Substitutions in a minibinder against Campylobacter acyl carrier protein

The target is acyl carrier protein from Campylobacter.

Target sequence: MQEITEILQSVRGDIDFTNATNLVSDGIITSFDILQIVMKLEEEFDIEIEPQYIEPENFNSAKAIKEMIEKLKNAN

Starting binder sequence: SDERAIKRVEEEVEEFLKEELPGDEEKQKQGIELFNDIVDVLKNGATKKKLKKLRNQVEEISDDPDKLAMGLLKFAKEYLAAQ

Predicted structure:
Amino acid sequence: MQEITEILQSVRGDIDFTNATNLVSDGIITSFDILQIVMKLEEEFDIEIEPQYIEPENFNSAKAIKEMIEKLKNAN
Amino acid sequence: SDERAIKRVEEEVEEFLKEELPGDEEKQKQGIELFNDIVDVLKNGATKKKLKKLRNQVEEISDDPDKLAMGLLKFAKEYLAAQ
């Protein structure tokens, strides 16, 4: 969890991601933030975030992102 | 590489751009260029300056730049998966 929050803050240091929700749905982060987050997550966790995961529900919170990462790691 | 999957992604990008930028072939062409740039960024990385330039270019062609950029991001990931 701390690793994910640190990655998110490296892209958007102005946001407290600890308890934030609806990040994409409420326009708090942009598609360009998501692009940078995807790049950093793939590098940090040595994974490929497949296209079907690039949806608001997977990026709306740090918890949602963590759950997505765990699914991708377990699919291998 | 899977040439059929690559061609399908390219066709889907063209259809997406026609839907999002209807009647504006020049902006649709610019959208193709943005798609290729996003593929390159995902593959090779990018500076903050390059990413800011991409953001500005998407905003210039679309009234809903987040929707356009999200779609192009997803297609770029599909393209790289087919390489």
């Amino acid at each position: 969890m701390q690793e994910i929050t640190e990655i998110l803050q490296s892209v958007r240091g102005d946001i407290d991601f600890t308890n934030a929700t609806n990040l994409v749905s409420d326009g708090i982060i942009t598609s360009f933030d998501i692009l940078q987050i995807v790049m950093k997550l793939e590098e940090e966790f040595d994974i490929e975030i497949e296209p079907q995961y690039i949806e608001p529900e997977n990026f709306n919170s740090a918890k949602a992102i963590k759950e997505m990462i765990e699914k991708l790691k377990n699919a291998n | 590489s899977d040439e059929r999957a690559i061609k399908r992604v390219e066709e889907e990008v063209e259809e997406f751009l026609k839907e999002e930028l209807p009647g504006d072939e020049e902006k649709q062409k610019q959208g193709i260029e943005l798609f290729n740039d996003i593929v390159d960024v995902l593959k090779n990385g990018a500076t903050k300056k390059k990413l800011k330039k991409l953001r500005n270019q998407v905003e210039e062609i679309s009234d809903d730049p987040d929707k356009l950029a999200m779609g192009l991001l997803k297609f770029a990931k599909e393209y790289l998966a087919a390489q």

All structures here, and all judgments of whether a change helps, harms or preserves binding, are computed rather than measured.

The first variant is R55L. In the starting design, which serves as the parent, Arg55 on the binder's third helix rests against the target's Phe32. Predicted binding is greatly reduced. Leucine still touches Phe32, so the contacts do not explain the loss; arginine's length or its positive charge near an acidic target may matter. The parent is kept, as it is whenever a variant fails to improve on it.

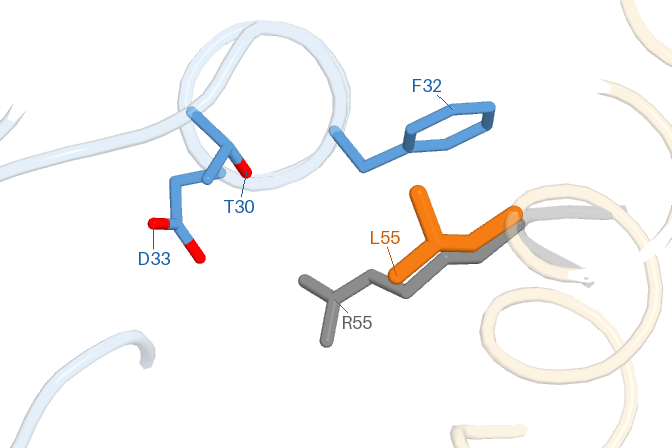
R55L beside target Thr30, Phe32 and Asp33, with the old side chain in gray, the new one in orange and target residues in blue. Each close-up shows one of several predicted models, with close polar atoms joined by dashes; a bond that most other predictions lack is treated as absent in the text.

R55P/K74E replaces the same arginine along with Lys74 on the binder's fourth helix, which touches target Ile54 and forms a salt bridge with target Glu55. The calculation strongly disfavors the pair and cannot place the binder reliably. Proline may disrupt the third helix, and glutamate may repel Glu55, but their effects cannot be separated here.

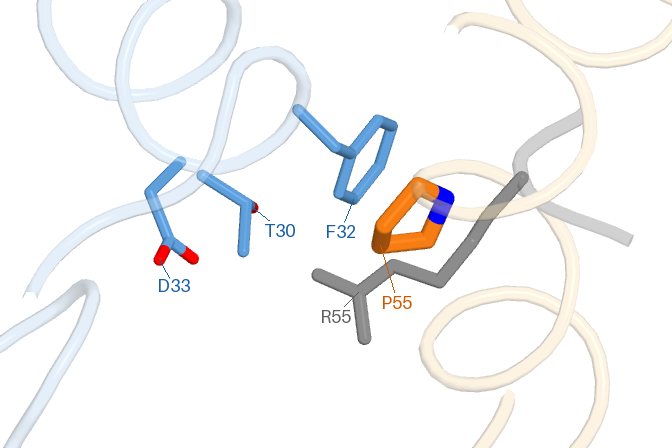
R55P with target Thr30, Phe32 and Asp33.

F75L changes a fourth-helix phenylalanine that has no consistent contact with the target. Predicted binding is essentially unchanged. Leucine makes no lasting contact either, which suggests that the position lies outside the interface and accepts either hydrophobic side chain.

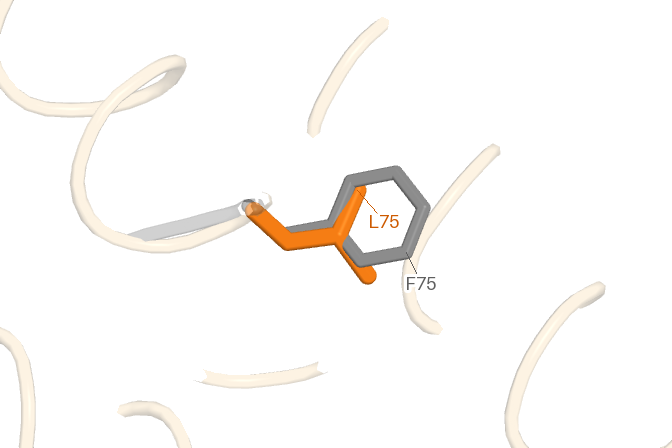
F75L, with no target residue near enough to be drawn.

L73V shortens a fourth-helix leucine that sits against the target's Leu35 and Ile54. Predicted affinity is lower. Valine keeps Leu35 but loses Ile54, while the binder's Met70 picks up target Ser31. Leucine's extra reach probably lets it span both hydrophobic residues, and valine is also less suited to a helix.

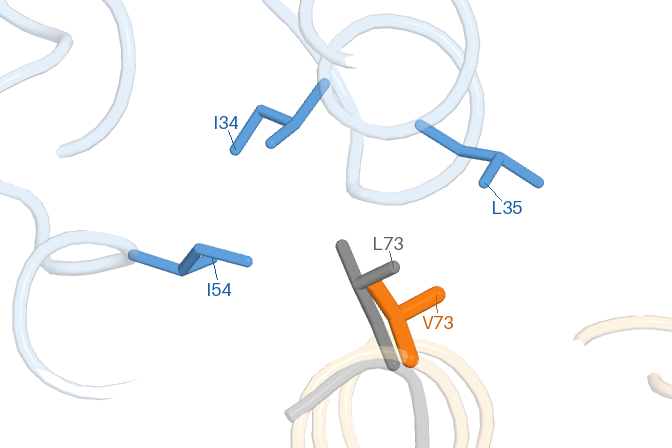
L73V with target Ile34, Leu35 and Ile54.

A46G removes the methyl group from a binder loop residue that only grazes target Met39. The calculation rates the variant about level with the parent. Glycine has the same marginal contact, so the methyl group seems to contribute little.

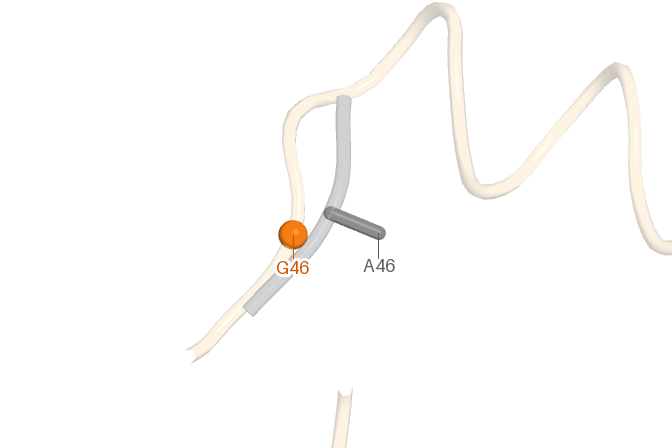
A46G, with no target residue within drawing range.

In V58M, methionine replaces a third-helix valine that touches target Phe32. Predicted affinity stays about the same. Methionine makes no persistent contact with the target, so this particular contact with Phe32 appears dispensable. The parent keeps Val58.

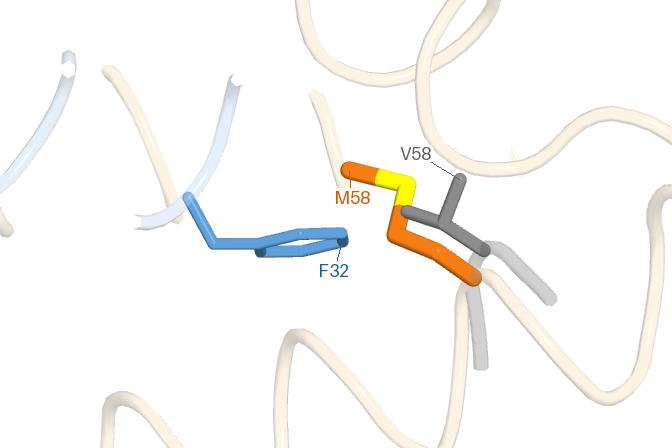
V58M beside target Phe32.

L42F/L51N alters two binder leucines: Leu42 on the second helix, which meets target Leu35, and Leu51 on the third, which meets target Gln36. The modelled interface deteriorates sharply. Phenylalanine touches target Leu35 and Val38, but asparagine only brushes Gln36. Elsewhere, binder Met70 gains target Ser31, and binder Lys77 loses target Ile54. The bulky ring may shift the binder, or the polar asparagine may give up useful packing; either substitution could be responsible.

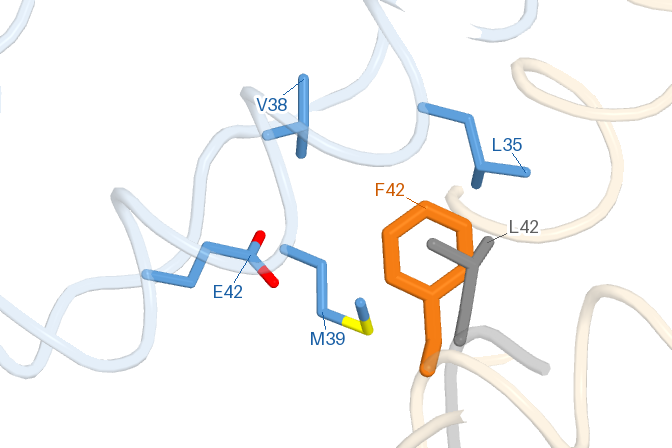
L42F with target Leu35, Val38, Met39 and Glu42.

K74N changes only the binder lysine that lies against target Ile54 and pairs with Glu55. Predicted affinity is far lower, and no dependable bound arrangement emerges. Asparagine is short and neutral, so it probably supplies neither the long hydrocarbon stem that suits Ile54 nor the charge that attracts Glu55.

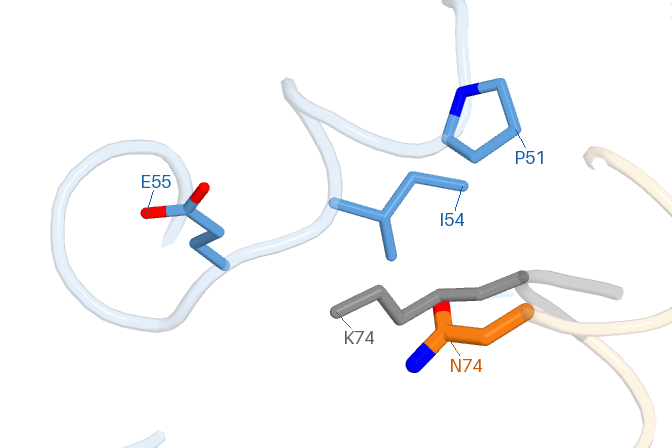
K74N with target Pro51, Ile54 and Glu55.

V58R/K77H replaces the binder's Val58, next to target Phe32, and its fourth-helix Lys77. On the target, that lysine forms a salt bridge with Glu42, hydrogen-bonds to the backbone of Ile49 and touches Pro51 and Ile54. The variant is heavily disfavored by the calculation, which leaves its position on the target uncertain. Histidine, shorter and mostly neutral, is unlikely to reproduce the lysine's interactions. However, tolerance of methionine at position 58 does not imply tolerance of arginine, so the blame cannot be assigned.

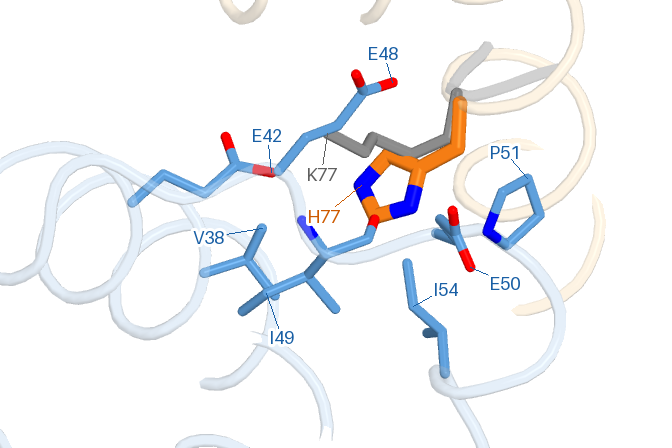
K77H laid onto the parent's pose, with target residues including Glu42, Ile49, Pro51 and Ile54.

L51Y puts an aromatic ring in place of the third-helix leucine that contacts target Gln36. Predicted binding is reduced. Tyrosine keeps Gln36 and adds target Leu35, so the contacts alone do not account for the result. The site may fit leucine's size and shape better, and touching more of the target need not mean fitting it well.

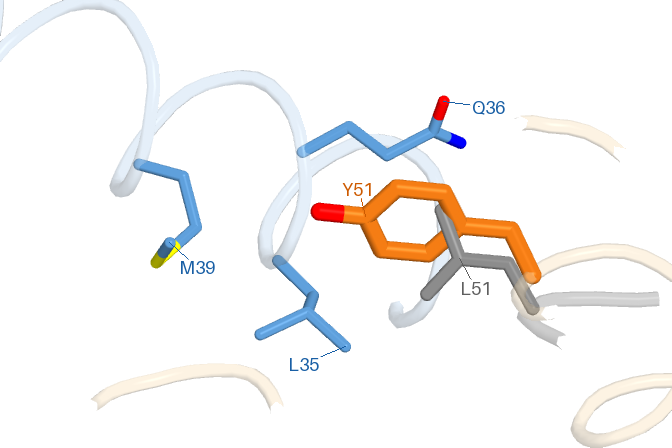
L51Y with target Leu35, Gln36 and Met39.

A81M lengthens an alanine near the end of the fourth helix that is only just in contact with target Glu48. Predicted binding is improved, and this variant becomes the parent. Methionine lies against the target's Glu48, Glu50 and Pro51. Its flexible side chain probably covers the proline ring and the hydrocarbon portions of the glutamates, a surface largely beyond alanine's reach.

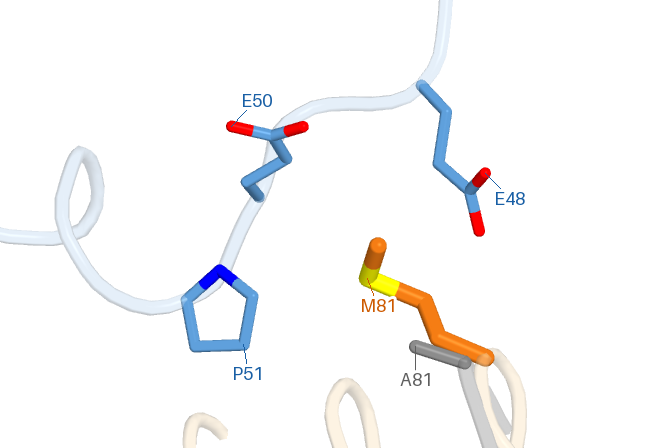
A81M with target Glu48, Glu50 and Pro51.

D66L/K74R makes two substitutions on the fourth helix. Binder Asp66 touches target Thr30 and hydrogen-bonds with target Ser31 through both backbone and side-chain atoms, while binder Lys74 still engages Ile54 and Glu55. Predicted affinity falls steeply. Leucine loses the Ser31 bonds and meets target Val24 instead. Arginine touches target Pro51 and Ile54 and hydrogen-bonds to the Ile54 backbone. Binder Arg55 also gains target Thr30, and binder Met70 gains Ile54 and Glu55. The lost hydrogen bonds are a plausible cause, though this pair alone cannot establish that.

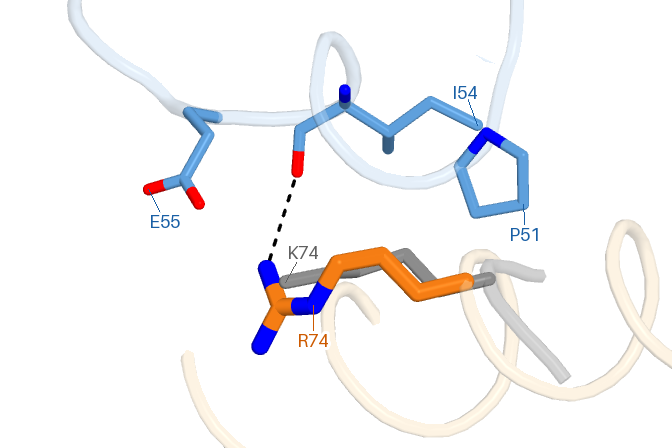
The K74R substitution of D66L/K74R, with target Pro51, Ile54 and Glu55.

K74R by itself exchanges the lysine at target Ile54 and Glu55 for another positive residue. Predicted binding is about unchanged, and the parent retains lysine. Arginine rests on Ile54 and hydrogen-bonds to its backbone, without the salt bridge. Taken with K74N, this suggests that the position needs a long, positive side chain more than one specific ion pair. It also points to D66L as the main problem in the previous variant.

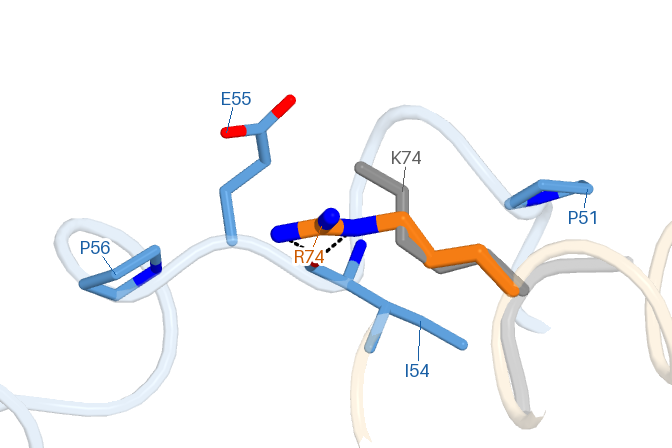
K74R with target Pro51, Ile54, Glu55 and Pro56.

M81H replaces the binder methionine that covers target Glu48, Glu50 and Pro51. The calculation shows no clear preference, so methionine stays. Histidine hydrogen-bonds to Glu48 and remains against Glu50 and Pro51. Reaching this patch seems to matter more than whether the side chain is polar or hydrophobic.

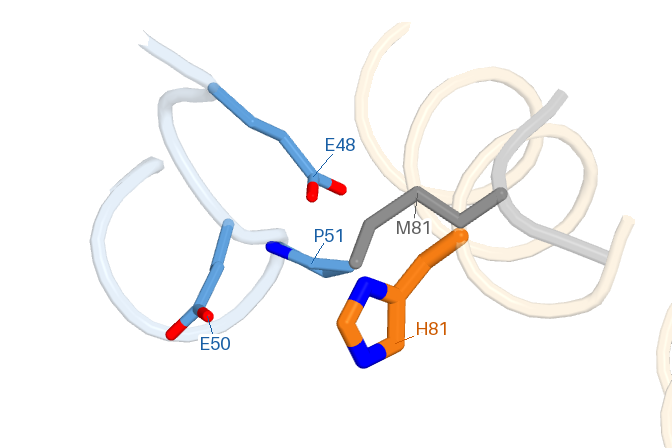
M81H with target Glu48, Glu50 and Pro51.

A69L enlarges a fourth-helix alanine that touches target Phe32. The modelled interface improves, and the substitution joins A81M in the parent. Leucine contacts both Ser31 and Phe32 of the target. Around it, binder Leu51 gains Phe32, binder Asp66 settles against Ser31 and binder Met70 gains target Ile34, while binder Val58 loses Phe32. The larger hydrophobic side chain probably fills space beside the aromatic ring and adjusts the neighboring packing.

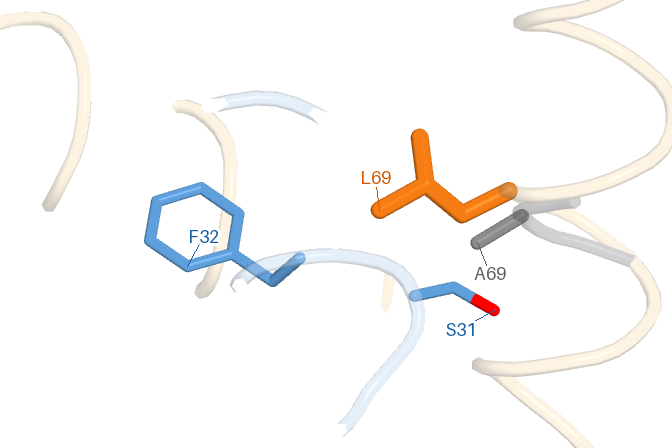
A69L with target Ser31 and Phe32.

A46S/M70H changes the loop alanine that skims target Met39, together with fourth-helix Met70, which in this parent touches target Ile34, Ile54 and Glu55. Predicted affinity is higher, and both substitutions are carried forward. Serine remains at the fringe of Met39, and histidine keeps only Ile54, so the contacts offer no clear explanation. More polar side chains might suit these positions, but neither substitution is tested alone and neither can take the credit.

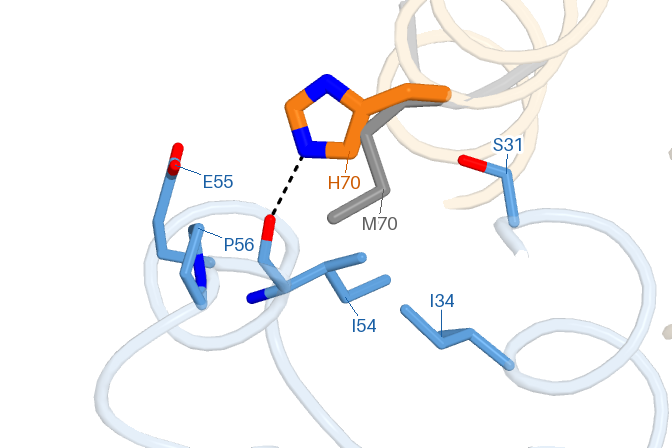
M70H with target Ser31, Ile34, Ile54, Glu55 and Pro56.

D66G removes the side chain of the binder aspartate that hydrogen-bonds with target Ser31. Predicted binding is greatly reduced, and the parent stands. The variant has no reliably modelled placement. Glycine cannot make side-chain hydrogen bonds and may also loosen the helix. Since the variant with leucine here also fares badly, the aspartate's polar interactions are the likelier common factor.

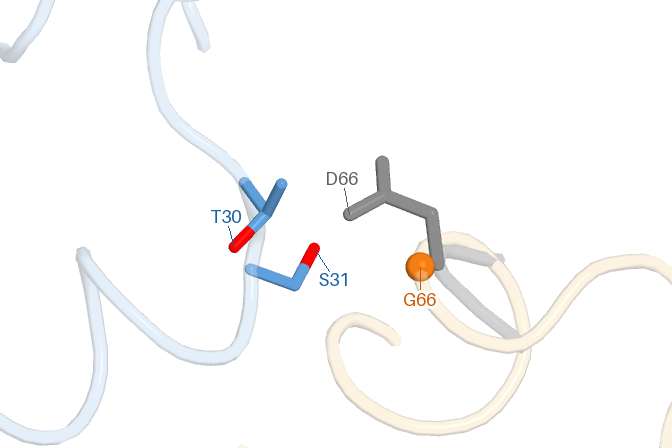
D66G laid onto the parent's pose, with target Thr30 and Ser31.

The best design overall is A46S/A69L/M70H/A81M. The calculation strongly favors it over the starting design, and its interface is predicted with confidence.

Final binder sequence: SDERAIKRVEEEVEEFLKEELPGDEEKQKQGIELFNDIVDVLKNGSTKKKLKKLRNQVEEISDDPDKLLHGLLKFAKEYLMAQ

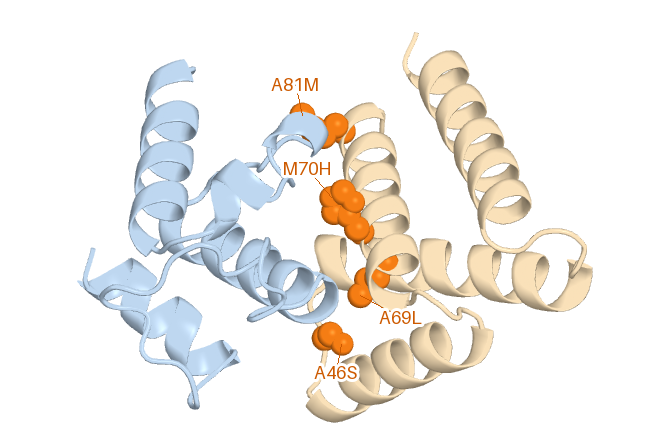
The whole final complex, with the target in pale blue, the binder in pale orange and side chains that differ from the start as orange spheres.

Against this target, the predictions favor a binder whose fourth helix combines polar anchors with hydrophobic packing. They favor aspartate at binder position 66 for hydrogen bonds with target Ser31, and lysine or arginine at 74 beside target Ile54 and Glu55. Binder Lys77, paired with target Glu42, also looks worth keeping, although it is only ever replaced alongside another residue.

For packing, the predictions favor leucine at binder position 69 against target Phe32, at 73 across target Leu35 and Ile54, and at 51 beside target Phe32 and Gln36. They prefer arginine to leucine at 55, and methionine or histidine at 81 to reach target Glu48, Glu50 and Pro51. Serine at 46 and histidine at 70 are favored as a pair. Binder Val41, Leu42 and Glu78 complete the interface at target Met39, Leu35 and Pro51 respectively, but their individual needs are unresolved.

The changes to avoid, on these predictions, are removing the aspartate at 66, giving up the long positive side chains at 55 and 74, shortening Leu73 to valine and enlarging Leu51 to tyrosine. Added bulk is favored where an alanine on the fourth helix faces target surface that a longer side chain can cover.